Client: The site on this ribonuclease P protein component from Pelomicrobium mixes exposed phenylalanines with many arginines and lysines. How does a nanobody cover greasy rings amid so much positive charge?

The target sequence is: MTLTVRPHSLPKAARLRQPGEFRAVFESRRSFAGRYFQVFARRNGLGMARLGLVVSRKVAPRAVDRNYAKRIAREVFRQRRASLGAEDIVVRLKRAIPRAEGIAAQQELAALMERIAPCRAS

The starting nanobody is: EVQLQASGGGLVQPGGSLRLSCAASGIIIDYYLMSWYRQAPGKQREVVATILVDDTPVYQDSVEGRFTISRDMAKNTVYLQMNSLKPEDTAVYFCNAWDYLSLGLDYWGQGTQVTVSS

Predicted starting complex, target first:
């Protein structure tokens, strides 16, 4: 049970920060993909969800497009964090998101994250 | 053929600095998760630093603030600047490239020895 987190902020503890953490999430082989995003997930044992982002310059050469994708990913994660459980989650951008497609990309990512069900204690 | 050629190791006193280089051929490092690992005698190999594809560095706690990972895309080379070296940093250092999209095989460079002693 978290104490209190205001919906519009994402604390640093909710971010992946160690090199092994990114690799461990990728190596779980648990992922779901859509048109714009791929989501990887790994159970973490920390009692809360954490987010890592992979938004390459190859996929989105302009910084404004990378920042836009990152903003979408953080917003969707922030809204869904409590329901995700104790999951380390990496969101990878598969292609740049046109502004006209922003709502569709948000809905896609929300649906991908919904497929990450919290793991009950074994 | 993929080759990762690590260099720049050596013997230094505590508090000293070294810069490791990893020149890659046969891959474009943009597409890979590039990391430095180290292995001390009798220990398991551990990751010390990774540079993400957007140039965001990520560090093991024990080296953060002392080590800096970077890359030069024009030279297809990854670097590890190691400052304020301590005896516990003594290890063989390895460059690694991993295709995080295919979850395929790692590519490993030959190690370069770093020894920190008075």
């Amino acid at each position: 049970m978290t104490l209190t987190v205001r919906p519009h902020s994402l604390p640093k503890a909710a971010r992946l920060r160690q090199p092994g953490e990114f690799r461990a999430v990728f190596e779980s082989r648990r992922s779901f993909a859509g048109r714009y995003f791929q989501v990887f997930a790994r159970r973490n044992g920390l009692g809360m969800a954490r987010l890592g982002l992979v938004v390459s310059r190859k996929v989105a050469p302009r910084a404004v497009d990378r920042n836009y994708a990152k903003r979408i990913a953080r917003e969707v994660f922030r809204q869904r964090r409590a329901s995700l459980g104790a999951e380390d989650i990496v969101v990878r951008l598969k292609r740049a998101i046109p502004r006209a497609e922003g709502i569709a990309a948000q809905q896609e990512l929300a649906a991908l994250m919904e497929r990450i069900a919290p793991c009950r204690a074994s | 053929e993929v080759q990762l050629q690590a260099s720049g190791g050596g013997l230094v006193q505590p508090g000293g600095s070294l810069r490791l280089s990893c020149a890659a051929s046969g891959i474009i490092i943009d597409y890979y998760l590039m990391s430095w690992y180290r292995q001390a005698p009798g220990k398991q190999r551990e990751v010390v630093a990774t540079i993400l594809v957007d140039d965001t560095p990520v560090y093991q706690d024990s080296v953060e603030g002392r080590f800096t990972i970077s890359r030069d895309m024009a030279k297809n080379t990854v670097y590890l600047q190691m400052n304020s070296l301590k005896p516990e940093d003594t290890a063989v250092y390895f460059c690694n490239a991993w295709d995080y999209l295919s979850l395929g095989l790692d590519y490993w460079g030959q190690g370069t020895q770093v020894t920190v002693s008075s």

Consultant: Its options include nonpolar packing and pairing with acidic side chains. All structures and binding outcomes here are computed, not measured. Numbering runs sequentially along each chain, without an antibody scheme.

Client: Is binding better with glutamine in place of the binder's Asn96, in CDR3?

Consultant: Not better; predicted binding is about unchanged, so Asn96 stays. Either amide only grazes target Arg23.

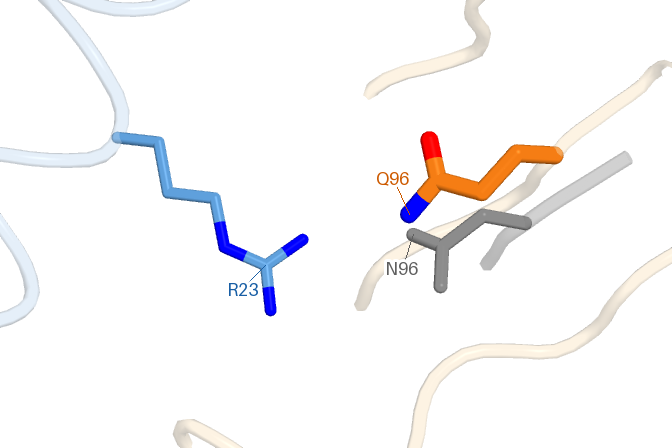
Glutamine in place of Asn96 near Arg23, with the old side chain gray, the new orange and target residues blue. Throughout, dashed lines are the polar contacts of just the one model drawn; some don't hold up in repeat predictions, and the text doesn't count them.

Client: True or false: asparagine in place of Thr56, in CDR2, would boost affinity.

Consultant: True, predicted affinity rises, and this becomes the working design. Neither residue steadily touches the target, so the effect may be indirect: binder Glu64 gains a salt bridge to target Arg17.

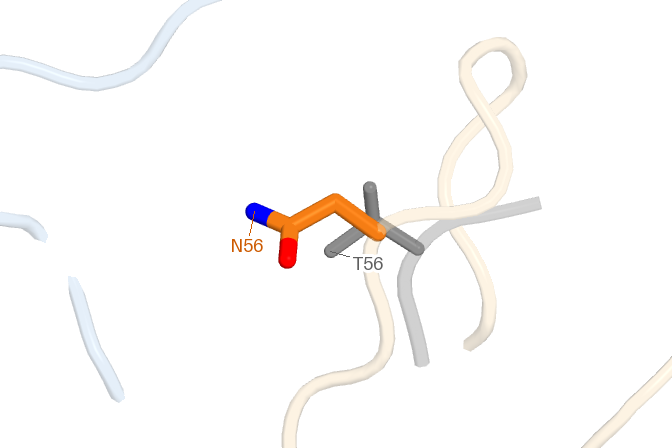
Asparagine in place of Thr56, with no target residue close enough to draw.

Client: Does glutamate in place of neighboring Asp55 disrupt association?

Consultant: No, modelled association improves, and we keep it. The contacts don't explain why: aspartate pairs with target Arg57, glutamate has no steady partner, and salt bridges to target Lys70 and Arg17 also disappear.

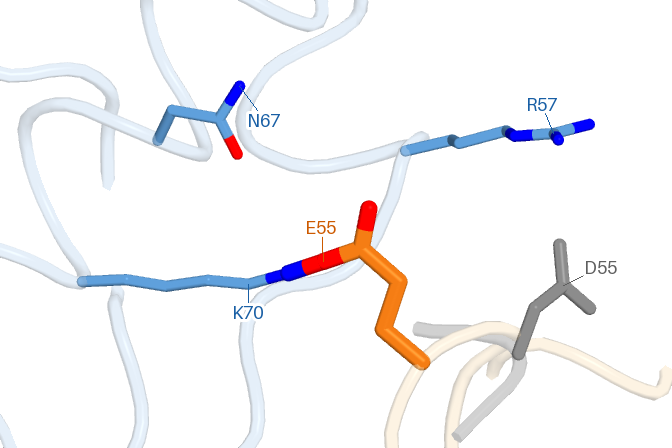
Glutamate in place of Asp55, with target Arg57, Asn67 and Lys70.

Client: Arginine in place of Leu52, proline in place of Val58, arginine in place of Trp98 and threonine in place of Leu101: keep or toss?

Consultant: Toss; predicted binding is far worse, with no reliable pose. The original residues cover target Phe22, Phe26, Pro19 and Arg92, among others. Trading that packing for positive charge plausibly hurts, but no single mutation can be blamed.

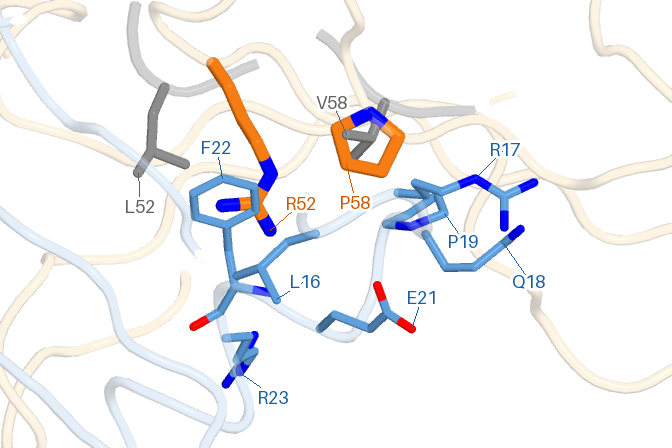
Arginine in place of Leu52 and proline in place of Val58, laid onto the earlier pose near target Pro19 and Phe22.

Client: Is binding better with glycine in place of Leu33, in CDR1?

Consultant: No, it's predicted to be much worse. Leucine rests against target Arg23, which glycine cannot reach. Binder Trp98 and Leu103 also lose contacts, suggesting that Leu33 supports CDR3.

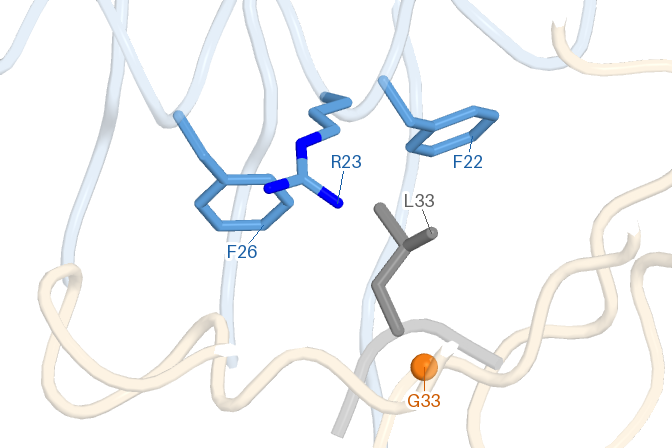
Glycine in place of Leu33, with target Phe22, Arg23 and Phe26.

Client: True or false: valine in place of Asn56 plus leucine in place of Tyr100 would boost affinity.

Consultant: False; computed affinity falls sharply. Position 56 remains out of contact. Tyr100 lies against target Phe26 and Val54, whereas leucine reaches only Val54, and the binder shifts. The lost ring may matter, though the mutations aren't separated.

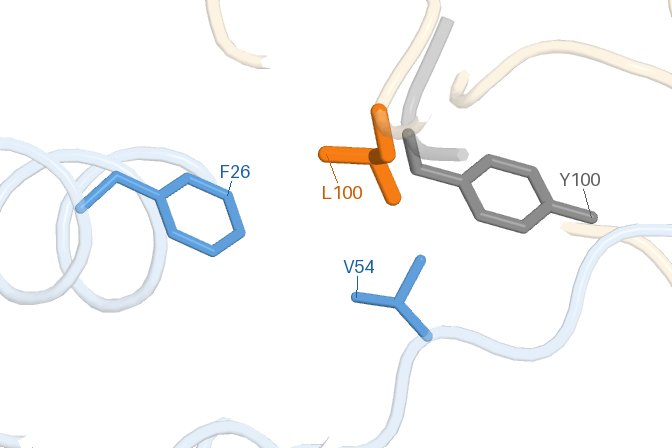
Leucine in place of Tyr100 near target Phe26 and Val54, with the old binder laid onto the new pose.

Client: Does tyrosine in place of Leu101, in CDR3, disrupt association?

Consultant: Yes, modelled association weakens. Leucine leans on target Arg92. Tyrosine adds Val54, Ser56, Val59 and hydrogen bonds, but the pose moves and binder Trp98 loses target Glu27. The local gains apparently cost fit elsewhere.

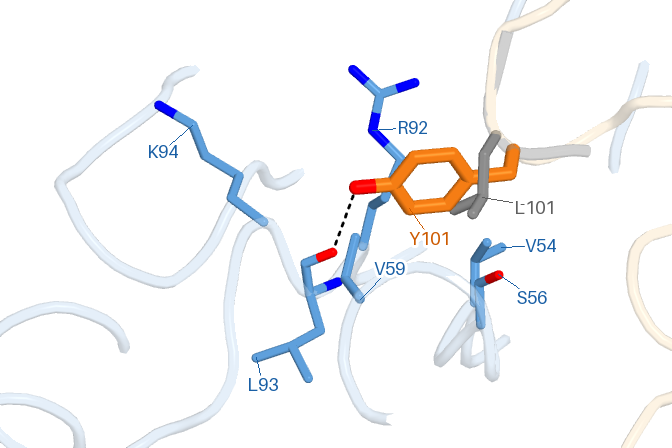
Tyrosine in place of Leu101 near target Val54, Arg92 and Leu93, with the old binder laid onto the new pose.

Client: Methionine in place of Leu52, in CDR2: keep or toss?

Consultant: Toss; predicted binding worsens. Leucine spans target Phe22, Phe26 and Val54, while methionine misses Phe26. A branched side chain seems to fill this hydrophobic patch better than a slender, flexible one.

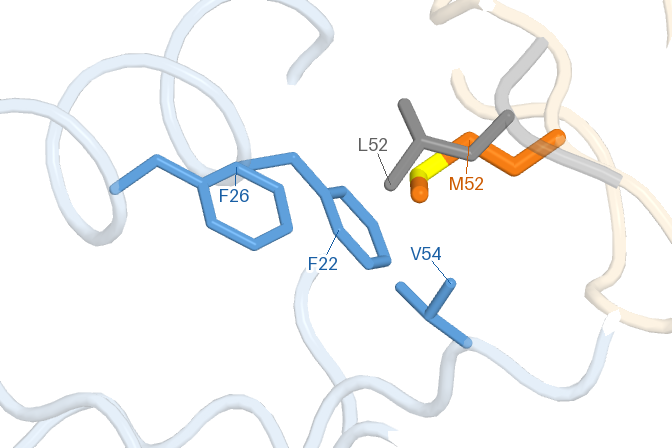
Methionine in place of Leu52, with target Phe22, Phe26 and Val54.

Client: Is binding better with tryptophan in place of Asp106, in CDR3?

Consultant: No, the prediction is far worse, and no credible pose emerges. Aspartate forms a salt bridge with target Arg23. Losing that charge, adding bulk, or both could be responsible.

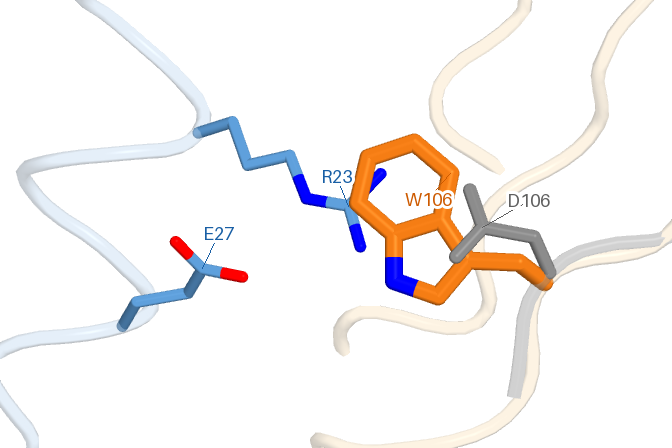
Tryptophan in place of Asp106, laid onto the earlier pose beside target Arg23 and Glu27.

Client: True or false: phenylalanine in place of Tyr59, aspartate in place of Trp98, serine in place of Tyr100 and valine in place of Leu103 would together boost affinity.

Consultant: False; expected affinity drops steeply, and the pose is uncertain. Tyr59 only brushes the target, but the other three all cover target Phe26. Shrinking them together probably strips that ring of its partners.

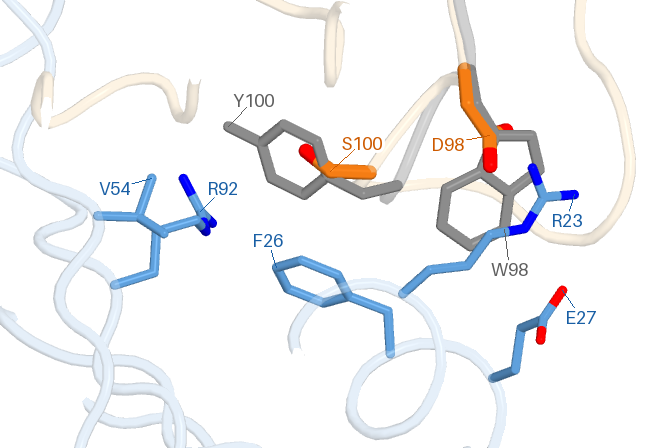
Aspartate in place of Trp98 and serine in place of Tyr100, laid onto the earlier pose near target Arg23, Phe26 and Val54.

Client: Does phenylalanine in place of Leu103 disrupt association?

Consultant: Yes, severely, in the model. The ring keeps leucine's contacts with target Phe26 and Arg29 and adds Phe40, so contacts alone don't explain the loss. Its shape may fit poorly.

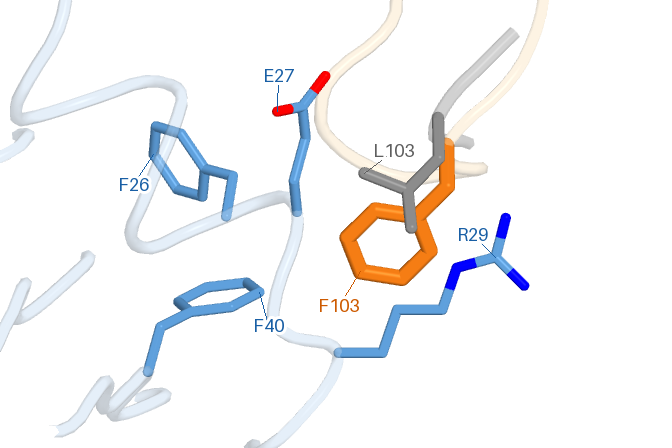
Phenylalanine in place of Leu103, with target Phe26, Arg29 and Phe40.

Client: Threonine in place of Ile28, aspartate in place of Tyr31, tyrosine in place of Leu52 and aspartate in place of Glu55: keep or toss?

Consultant: Toss; computed binding is much worse. Position 28 stays out of contact, and the aspartates pair with target Lys58 and Arg57, but Tyr52 loses target Phe26 and Val54. The new salt bridges may not repay the lost packing, though this round cannot apportion blame.

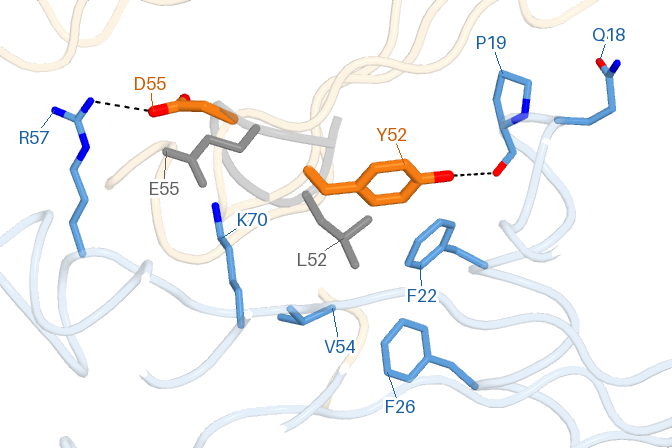
Tyrosine in place of Leu52 and aspartate in place of Glu55, with target Phe22, Phe26, Val54 and Arg57.

Client: Is binding better with threonine alone in place of Trp98?

Consultant: No, it's predicted to be far worse. Tryptophan lies across Arg23, Phe26 and Glu27 on a target helix. Threonine hardly reaches Arg23 and the binder shifts, suggesting that the broad ring anchors it.

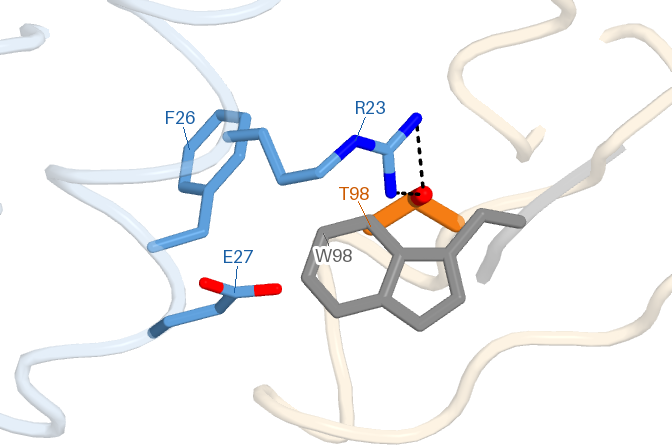
Threonine in place of Trp98, with target Arg23, Phe26 and Glu27.

Client: True or false: aspartate in place of Val53, isoleucine in place of Val58, phenylalanine in place of Tyr59 and proline in place of Leu105 would boost affinity.

Consultant: True, predicted affinity rises, and all four enter the working design. Val53 rests on target Ser56, whereas aspartate pairs with Lys70 and hydrogen-bonds to the Val55 backbone. The larger Ile58 keeps target Arg17, Gln18 and Pro19 and adds Phe22. Positions 59 and 105 make little or no contact. Charge pairing and fuller packing could both help; neither is isolated.

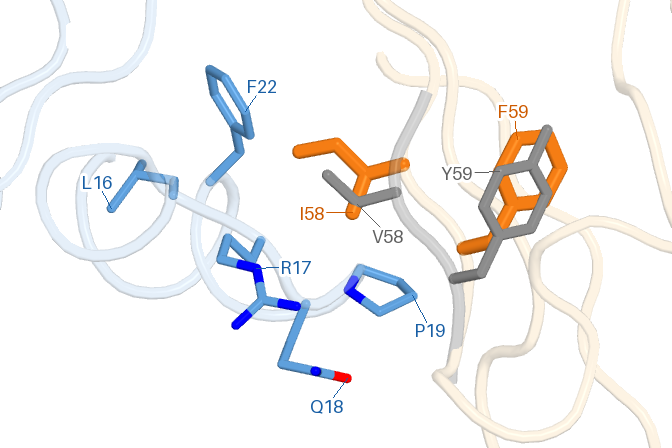
Isoleucine in place of Val58 and phenylalanine in place of Tyr59, with target Arg17, Gln18, Pro19 and Phe22.

Client: Do glutamate in place of Asp30, phenylalanine in place of Ile58, and tyrosine in place of both Trp98 and Leu103 disrupt association?

Consultant: Yes, modelled association weakens. Glu30 gains a hydrogen bond to the target's Lys58 backbone, but Phe58 loses target Gln18, and neither tyrosine holds target Phe26. Uncovering that ring is a plausible cause among several.

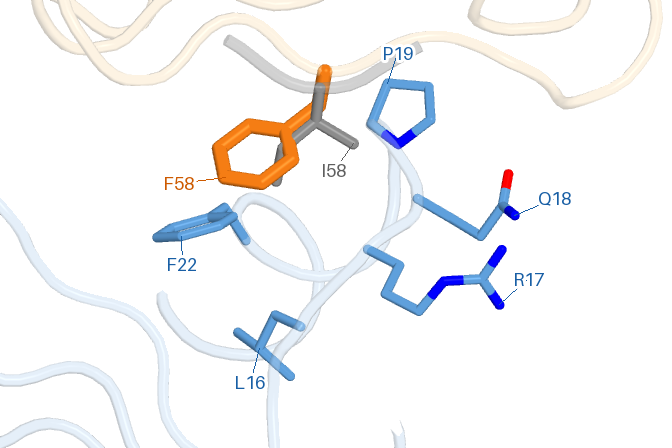
Phenylalanine in place of Ile58, with target Arg17, Gln18, Pro19 and Phe22.

Client: Arginine in place of Tyr31, in CDR1: keep or toss?

Consultant: Either; predicted binding is about level, so Tyr31 stays. Tyrosine lies against target Lys58 and arginine merely skims it, so that contact appears dispensable.

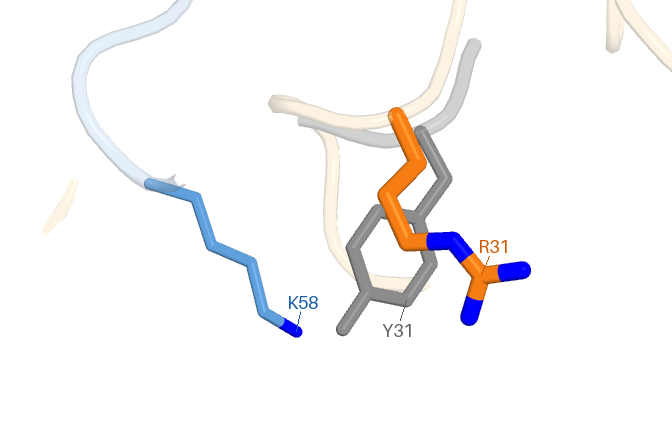
Arginine in place of Tyr31, beside target Lys58.

Client: Is binding better with glutamine in place of Trp98?

Consultant: No, it's computed to be much worse. Glutamine still reaches target Arg23 and Phe26 but loses Glu27. A narrow polar chain apparently cannot replace the broad indole face, even with new hydrogen bonds nearby.

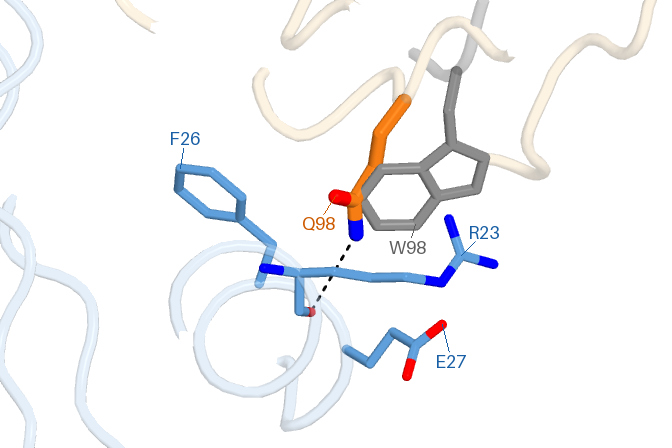
Glutamine in place of Trp98, with target Arg23, Phe26 and Glu27.

Client: True or false: tryptophan in place of Asp30, in CDR1, would boost affinity.

Consultant: False; expected affinity stays about level, and Asp30 remains. Aspartate grazes target Ser56 and Lys58, and tryptophan grazes Arg57. Neither seems to engage this loop firmly.

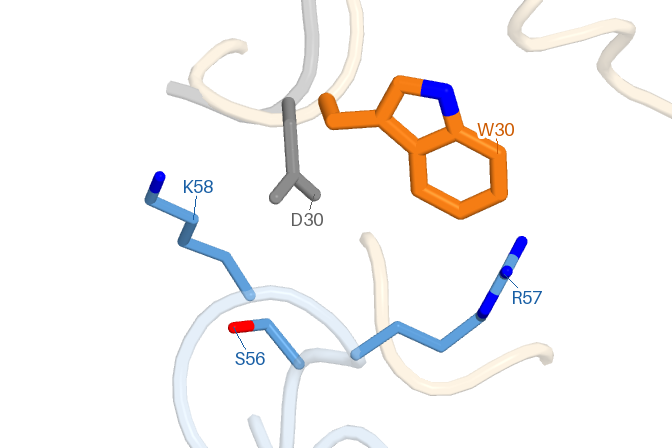
Tryptophan in place of Asp30, with target Ser56, Arg57 and Lys58.

Client: Do aspartate in place of Ile28 and phenylalanine in place of Asp30 disrupt association?

Consultant: No, predicted association improves, and both are kept. Position 28 goes from no steady contact to a salt bridge with target Lys58, while Phe30 settles against Arg57 and Lys58. These long side chains offer charged tips and nonpolar stems, so either mutation, or both, could help.

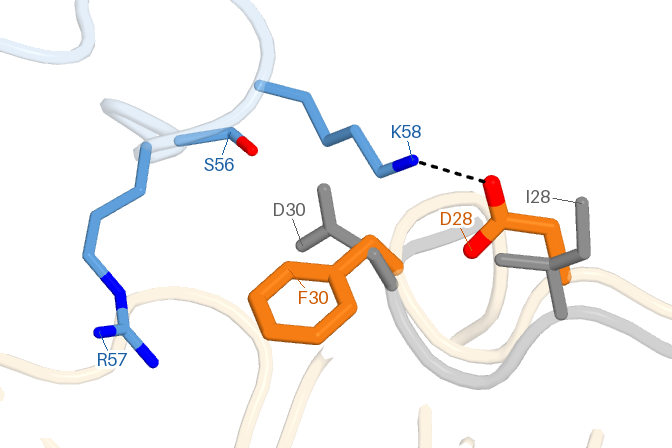
Aspartate in place of Ile28 and phenylalanine in place of Asp30, with target Ser56, Arg57 and Lys58.

Client: Which design comes out best overall?

Consultant: That one, with a confidently modelled interface and far better predicted binding than the start. It carries Asp28, Phe30, Asp53, Glu55, Asn56, Ile58, Phe59 and Pro105.

Its sequence is: EVQLQASGGGLVQPGGSLRLSCAASGIDIFYYLMSWYRQAPGKQREVVATILDDENPIFQDSVEGRFTISRDMAKNTVYLQMNSLKPEDTAVYFCNAWDYLSLGPDYWGQGTQVTVSS

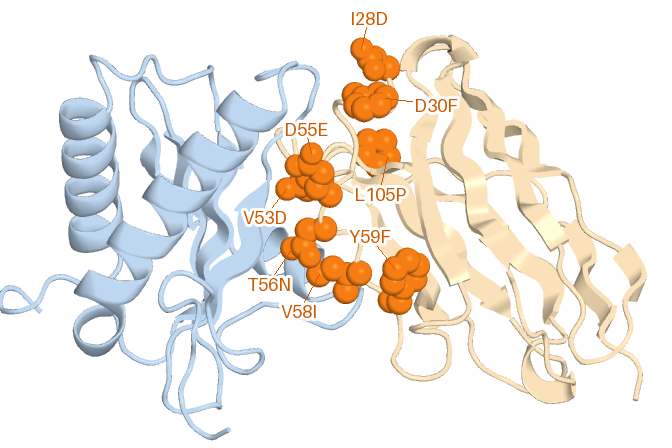
The final complex, target pale blue and binder pale orange, with side chains that differ from the start as orange spheres.

Client: So what does this target want from a binder?

Consultant: The predictions favor a closely fitted hydrophobic center. The binder's branched Leu52 and Leu103 and aromatic Trp98 and Tyr100 surround target Phe26. Binder Ile58 covers target Pro19 and Phe22, while Leu33 seems to support CDR3.

Around that center, they favor acids facing the target's positive charges. In the final model, binder Asp106 meets Arg23, Asp53 meets Lys70, Asp54 meets Arg57, Asp28 meets Lys58, and Glu55 now reaches Arg66 and Lys70.

They disfavor small or polar replacements for Trp98, removing the Leu33 side chain, tryptophan at 106, and rings in place of Leu101 or Leu103. Extra contacts or salt bridges alone do not ensure better predicted binding, especially when the central packing suffers.